# Substitutions in a minibinder against an S24 family peptidase

The target is an S24 family peptidase from Enterobacteriaceae: MGFPSPATDYIEERISLDKRLIAHPSATYFMRAGNSYWRAGIQQGALLIVDRATTPCDGSVVVCKLAGEFHIRRFRTHPYKHLESLDGDGRKDRINTEDDDGIFGVVIHAVNDMRMMEFDDNPVM

The starting minibinder is: SLDSNSDYDKANFFKKGDVWVMPPEDIRKELARLFADAPDAARLEYKDGTLTAYVNDEPVATFDMEDFLSR

Computed backbone of the complex, before any changes:
């Protein structure tokens, strides 16, 4: 009954998350957040795209190495280079930028699974 | 909770502090072979640079993660 329409050369573009979210594949690590980091809108269990080729700047969310363990913090450059907590009251941790053991990589994207998670966007306490 | 939707996360990610880290692709391929017959009994454990794969609480393989996590 119907004739096949000549498909236009225009084909609806399929979104590839690899192309949209991964800037440097050989420097990219995939992680899941072990806690909620409400100051950055990261739910516990969120998939993190961590890029070691991106230079951290003021306000970057980073995976850092402190005392041999990975943590998620916000990098700050003023009044001095330090790491701010992204949960609780924003506690500051000193870093030594002369060592490799400071910042592992920049969290360039976080993907929350909104179907089964809740978090307090603006805790009153 | 988040953990109820990620029963395979402990077989696909290893914990290092406050994050769970996905192993590199070559290790993931090996883990898939090792876990194929009993995926629900599989888990990973990271300690001091070494990743250990378990099936039914028995170690079945170890991998050196130092180059992966320190470069």
């Amino acid at each position: 009954m119907g004739f096949p329409s000549p498909a236009t050369d225009y084909i609806e573009e399929r979104i590839s998350l690899d192309k949209r979210l991964i800037a440097h594949p050989s420097a990219t690590y995939f992680m899941r957040a072990g806690n909620s980091y409400w100051r950055a809108g990261i739910q516990q269990g969120a998939l993190l795209i961590v890029d070691r080729a991106t230079t951290p700047c003021d306000g970057s969310v980073v995976v850092c190495k402190l005392a041999g363990e990975f943590h998620i913090r916000r990098f700050r450059t003023h009044p001095y280079k330090h790491l701010e907590s992204l949960d609780g009251d924003g506690r500051k941790d000193r870093i030594n930028t002369e060592d490799d053991d400071g910042i592992f990589g920049v969290v360039i994207h976080a993907v929350n699974d909104m179907r089964m998670m809740e978090f307090d966007d603006n805790p009153v306490m | 909770s988040l953990d109820s939707n990620s029963d395979y996360d402990k077989a696909n990610f290893f914990k290092k502090g406050d994050v769970w880290v996905m192993p590199p692709e070559d290790i993931r391929k090996e883990l898939a072979r090792l876990f194929a017959d009993a995926p629900d009994a599989a888990r990973l454990e990271y300690k001091d640079g070494t990743l250990t794969a378990y099936v039914n609480d028995e170690p079945v393989a170890t991998f050196d993660m130092e180059d992966f996590l320190s470069r």

Every structure and binding outcome here is computed rather than measured.

## Trial 1: Leu2Ser, Val21Asn, Phe68Glu

What is the net effect on binding when the binder takes Leu2Ser, Val21Asn and Phe68Glu? A large predicted loss, so the starting design remains the incumbent, the best so far.

In the incumbent, Val21 lies against target Met31 and Phe70, and Phe68 against target Tyr29, while Leu2 has no steady partner. The variant cannot be placed reliably, plausibly because two hydrophobic contact residues turn polar.

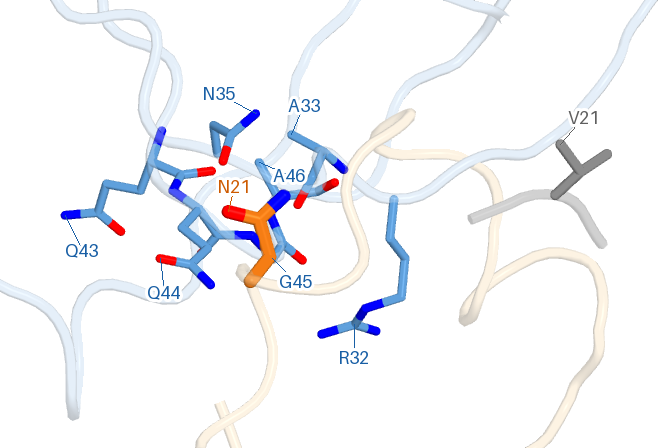
Val21Asn overlaid on the incumbent's pose, with the old side chain gray, the new one orange and target residues, including Arg32, Ala33 and Gln44, blue. Here and below, any dashes link polar atoms that lie close in one sampled model; a bond that most other predictions lack is treated as absent in the text.

## Trial 2: Asp18Gln, Val19Met, Arg71Ile

Is the Asp18Gln, Val19Met, Arg71Ile variant a stronger binder than the incumbent, or a weaker one? A far weaker one, as modelled.

Binder Asp18 hydrogen-bonds to target Gly34, Phe70 and His71, and Val19 nestles among target Met31, Phe70 and Ile72. The variant docks differently: Gln18 has no stable contact, Met19 meets target Phe30, and Ile71 meets target Leu47. The longer side chains at 18 and 19 may not fit the original site.

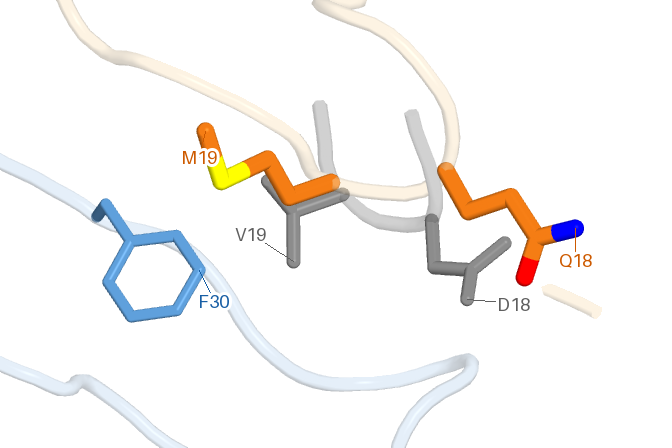
Asp18Gln and Val19Met with target Phe30, the old binder overlaid on the new pose.

## Trial 3: Val21Phe, Leu69Ile

Will the target be bound less tightly after Val21Phe and Leu69Ile? Yes, far less tightly, by prediction.

Binder Phe21 keeps valine's partners and adds target Tyr29 and Phe104, while Ile69 still meets target Phe70. Binder Lys16 even gains a salt bridge to target Glu69. These contacts do not explain the loss.

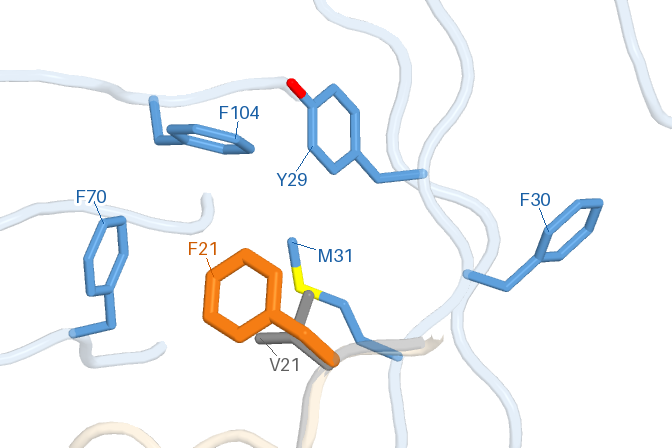
Val21Phe among target Tyr29, Met31, Phe70 and Phe104.

## Trial 4: Asn5Gly, Leu69Met, Arg71Glu

What do Asn5Gly, Leu69Met and Arg71Glu together do to binding? They bring a large computed loss.

In the binder's loops, Gly5 gives up a faint contact with target Met116, and Met69 retains target Phe70. Glu71 trades a brush with target Arg52 for a salt bridge to target Lys65. Nothing here clearly accounts for the drop.

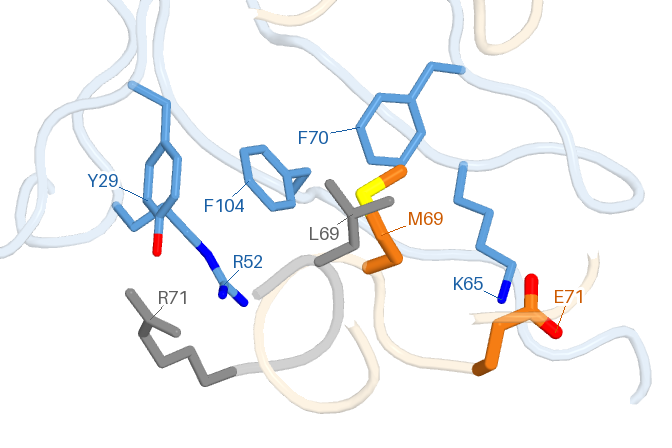
Leu69Met and Arg71Glu with target Arg52, Lys65 and Phe70.

## Trial 5: Leu2Ala, Phe68Val, Leu69Ile

Do Leu2Ala, Phe68Val and Leu69Ile make a stronger binder or a weaker one? The prediction is a much weaker one.

Binder Val68 keeps the backbone hydrogen bond to target Tyr29 but loses phenylalanine's packing there. Ile69 only grazes target Phe70 and nearby rings, and Ala2 only skims target Gln44 and Gly45. The binder's tail probably covers the aromatic patch less well.

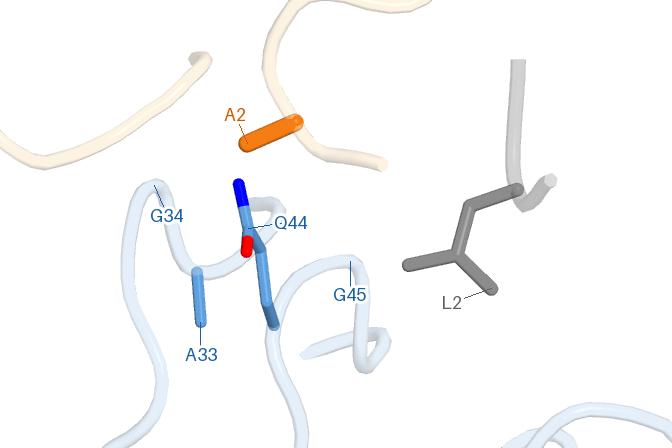
Leu2Ala near target Gln44 and Gly45, the old binder overlaid on the new pose.

## Trial 6: Leu2Glu, Gly17Pro, Val19Leu

Does the hold on the target loosen after Leu2Glu, Gly17Pro and Val19Leu? Yes, it is predicted to loosen greatly.

Binder Gly17 sits between two strands, its backbone hydrogen-bonded to target Glu69. No dependable pose emerges for the variant. Proline restricts the backbone and lacks an amide hydrogen, so it may distort this loop, though Leu19 could also fit valine's site poorly.

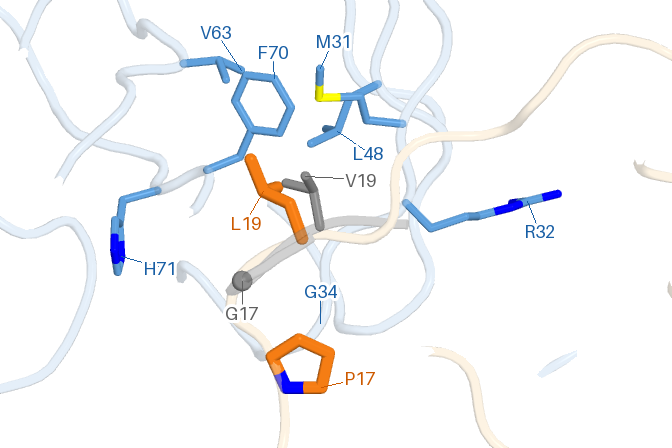
Gly17Pro and Val19Leu with target Met31, Phe70 and His71.

## Trial 7: Asn5Met, Gly17Lys, Leu69Glu

How does binding change with Asn5Met, Gly17Lys and Leu69Glu? Predicted binding falls sharply.

The variant's placement is uncertain. The binder loop beside target Glu69 may need glycine's flexibility, and Glu69 in the binder puts a charge where leucine rested on target Phe70. Either could contribute.

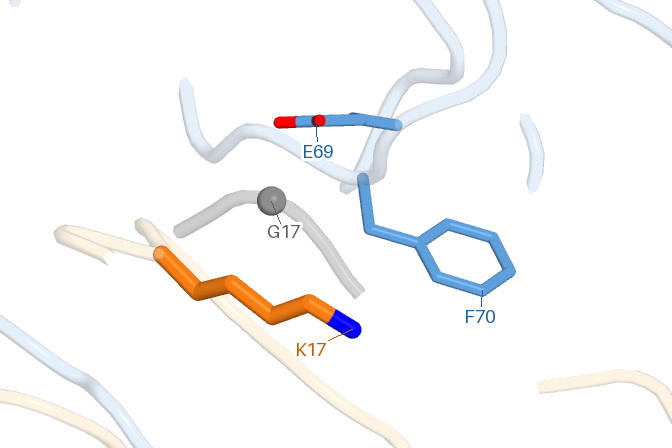
Gly17Lys beside target Glu69 and Phe70.

## Trial 8: Phe13Glu, Val19Ala

Which better describes the Phe13Glu, Val19Ala variant, stronger or weaker than the incumbent? Far weaker, in the prediction.

The pose shifts. Binder Glu13 forms a salt bridge with target Arg32 but loses phenylalanine's contact with target Met31, and Ala19 no longer reaches target Ile72. The new charge pair apparently cannot repay the lost hydrophobic packing.

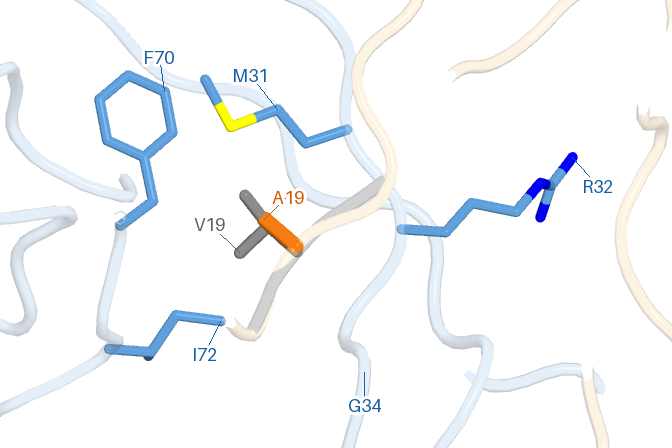
Val19Ala with target Met31, Phe70 and Ile72.

## Trial 9: Leu2Asp, Val21Ala, Leu69Glu

Will binding be less tight after Leu2Asp, Val21Ala and Leu69Glu? Yes, it is modelled as less tight.

Binder Asp2 stays unengaged, Ala21 keeps only target Met31, and binder Glu69 leaves target Phe70 for a backbone hydrogen bond to target Lys65. In the shifted pose, binder Phe68 reaches target Phe70 and Phe104, and binder Asp67 replaces it in bonding to target Tyr29, which may cushion the loss.

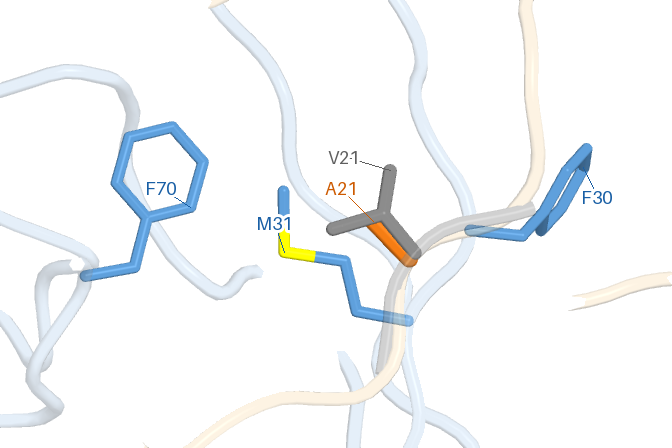
Val21Ala with target Phe30, Met31 and Phe70.

## Trial 10: Lys16Phe, Trp20Val, Ser70Glu

What is the net result of Lys16Phe, Trp20Val and Ser70Glu? A large loss in predicted binding.

Binder Phe16 still lies on target Phe70 but cannot make lysine's hydrogen bond to the backbone of target Gly68. Val20 keeps its backbone pairing with target Arg32, while Glu70 loses a light touch on target Arg52. The pose shifts and binder Gly17 releases target Glu69, suggesting a less well anchored loop.

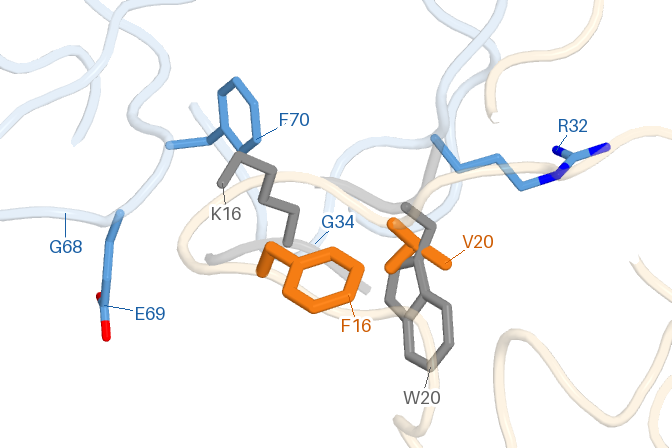
Lys16Phe and Trp20Val with target Arg32, Gly68 and Phe70.

## Trial 11: Asn5Lys, Trp20Tyr, Arg71Met

Is the binder stronger or weaker with Asn5Lys, Trp20Tyr and Arg71Met? Stronger, by prediction, and all three substitutions pass into the new incumbent.

Where binder Arg71 hardly reached target Arg52, Met71 settles against target Lys65, Gly102, Ile103 and Phe104. Tyr20 preserves the backbone pairing with target Arg32 and adds contact with target Gly34. Lys5 has no steady partner, and binder Val21 slips off target Phe70. A flexible, nonpolar methionine plausibly anchors the tail, but its share of the gain is not isolated.

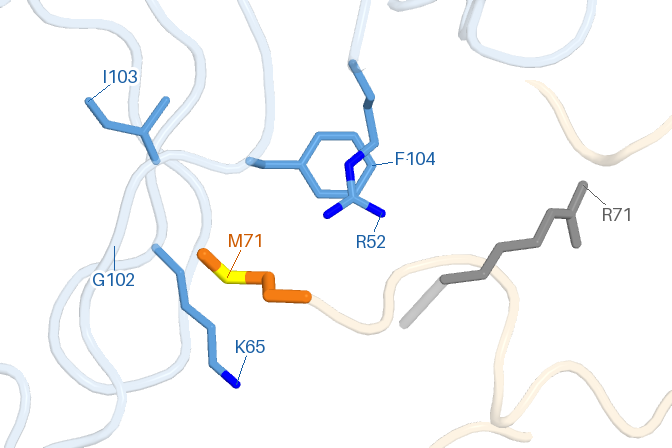
Arg71Met with target Arg52, Lys65, Ile103 and Phe104, the old binder overlaid on the new pose.

## Trial 12: Asp18Ser, Val21Arg, Ser70Ala

Is the target held less tightly after Asp18Ser, Val21Arg and Ser70Ala? Yes, much less tightly, as computed.

The variant finds no reliable pose. Binder Arg21 would bring a bulky charge against target Met31, and Ser18 may not reproduce aspartate's hydrogen bond to target His71. Binder Ser70 bonds to target Arg52 through its backbone, which alanine could in principle also do.

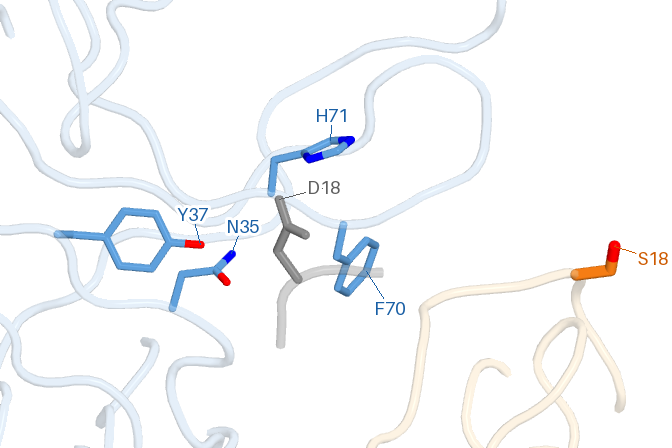
Asp18Ser overlaid on the incumbent's pose, with target Asn35, Tyr37, Phe70 and His71.

## Trial 13: Phe13Lys, Asp18Asn

What happens to binding when the incumbent takes Phe13Lys and Asp18Asn? It suffers a large predicted loss.

The modelled complex is too uncertain to show new contacts. Binder Lys13 replaces a ring lying on target Met31 and Arg32 with a charge that the arginine may repel. Asn18 keeps aspartate's shape but drops its charge, which may matter beside target His71.

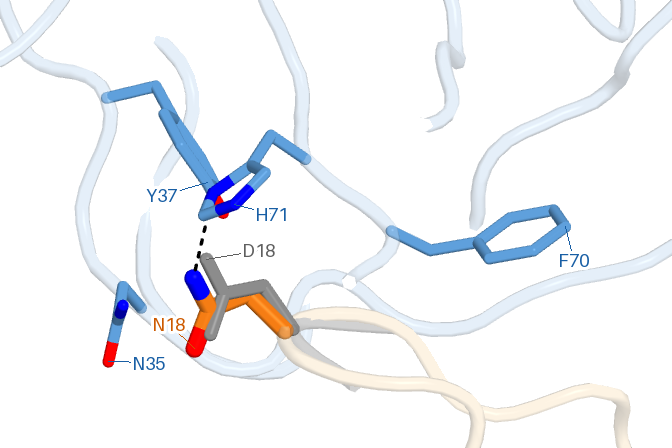
Asp18Asn with target Asn35, Tyr37, Phe70 and His71.

## Trial 14: Asp9Leu, Phe13Tyr

Do Asp9Leu and Phe13Tyr give a stronger binder than the incumbent, or a weaker one? A stronger one, as modelled, and both are carried forward.

On the binder's first helix, Leu9 gives up aspartate's salt bridge to target Arg32 but still leans against that residue. Tyr13 keeps the ring's contacts with target Met31 and Arg32 and adds a hydrogen bond to the arginine. Binder Leu2 also gains contact with target Gln44. The two substitutions may suit both parts of arginine, its nonpolar stem and its polar tip, though neither is tested alone.

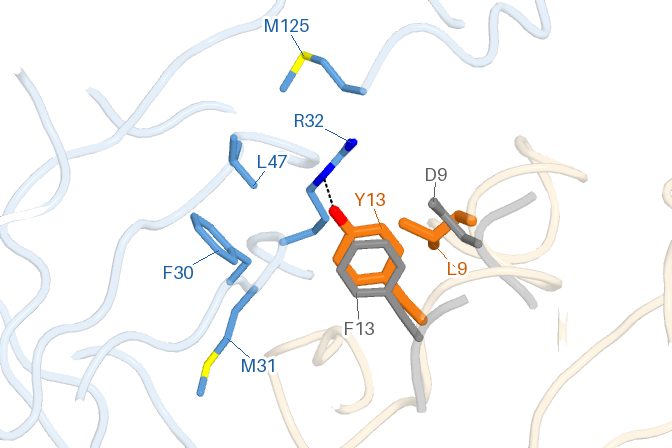
Asp9Leu and Phe13Tyr with target Met31, Arg32 and Met125.

## Trial 15: Tyr13Phe, Leu69Ala, Met71Gly

Will the target be bound less tightly after Tyr13Phe, Leu69Ala and Met71Gly? Yes, predicted binding is far looser.

Binder Phe13 loses target Met31 and the hydrogen bond to target Arg32. Ala69 leaves target Tyr29, Phe70 and Phe104 for a backbone bond to target Lys65, and Gly71 holds nothing steadily. Binder Leu9, Phe68 and Ser70 lose contacts too, so two regions seem to weaken together.

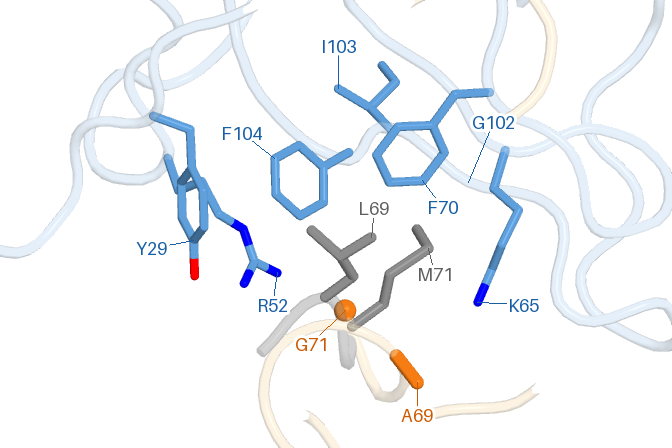
Leu69Ala and Met71Gly with target Tyr29, Lys65, Phe70 and Phe104.

## Trial 16: Lys5Leu, Val21Pro

What is the net effect of Lys5Leu and Val21Pro? A large loss in computed binding.

Binder Lys5 only brushes target Gln44, whereas Val21 rests on target Met31, between binder residues that pair with the target's backbone. The variant has no trustworthy pose, perhaps because proline disrupts that strand.

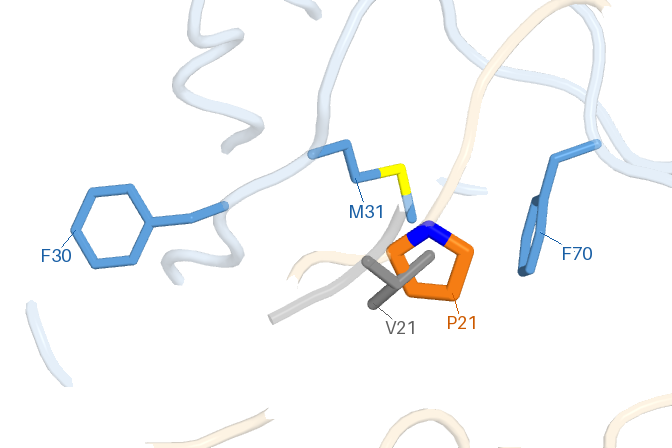
Val21Pro with target Phe30, Met31 and Phe70.

## The design with Asn5Lys, Asp9Leu, Phe13Tyr, Trp20Tyr and Arg71Met

The best design overall comes from trial 14 and is predicted to bind far better than the start, with a confidently modelled interface: SLDSKSDYLKANYFKKGDVYVMPPEDIRKELARLFADAPDAARLEYKDGTLTAYVNDEPVATFDMEDFLSM

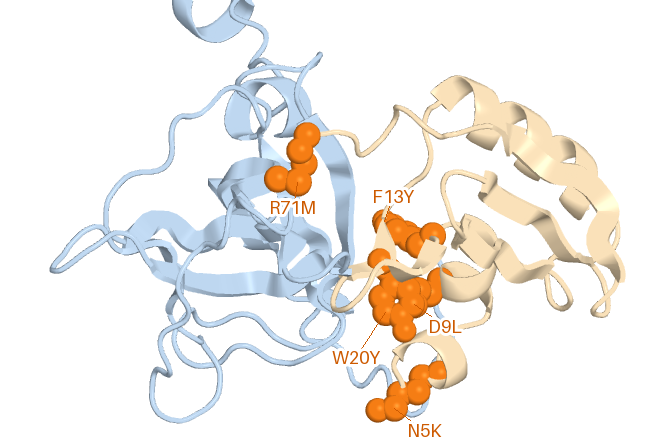
The whole final complex, target pale blue and binder pale orange, with side chains that differ from the start as orange spheres.

## What this target wants from a binder

The predictions favor a binder whose backbone at 18, 20 and 22 pairs with target Gly34, Arg32 and Phe30. Around that pairing they favor Lys16 and Asp18 for hydrogen bonds, a flexible Gly17, an aromatic Tyr20, and compact valines at 19 and 21 against target Met31.

Beside target Arg32, they favor a nonpolar binder Leu9 together with Tyr13, a ring that can also hydrogen-bond. In the binder's tail, they favor hydrophobic Phe68, Leu69 and Met71, covering target Tyr29, Phe70 and Phe104.

Because substitutions always come in groups, these preferences are inferences. They argue against proline at binder positions 17 or 21, resizing either valine, shrinking the tail's side chains, and placing charges at 13, 21, 68 or 69. A new salt bridge or a larger contact patch does not by itself improve predicted binding.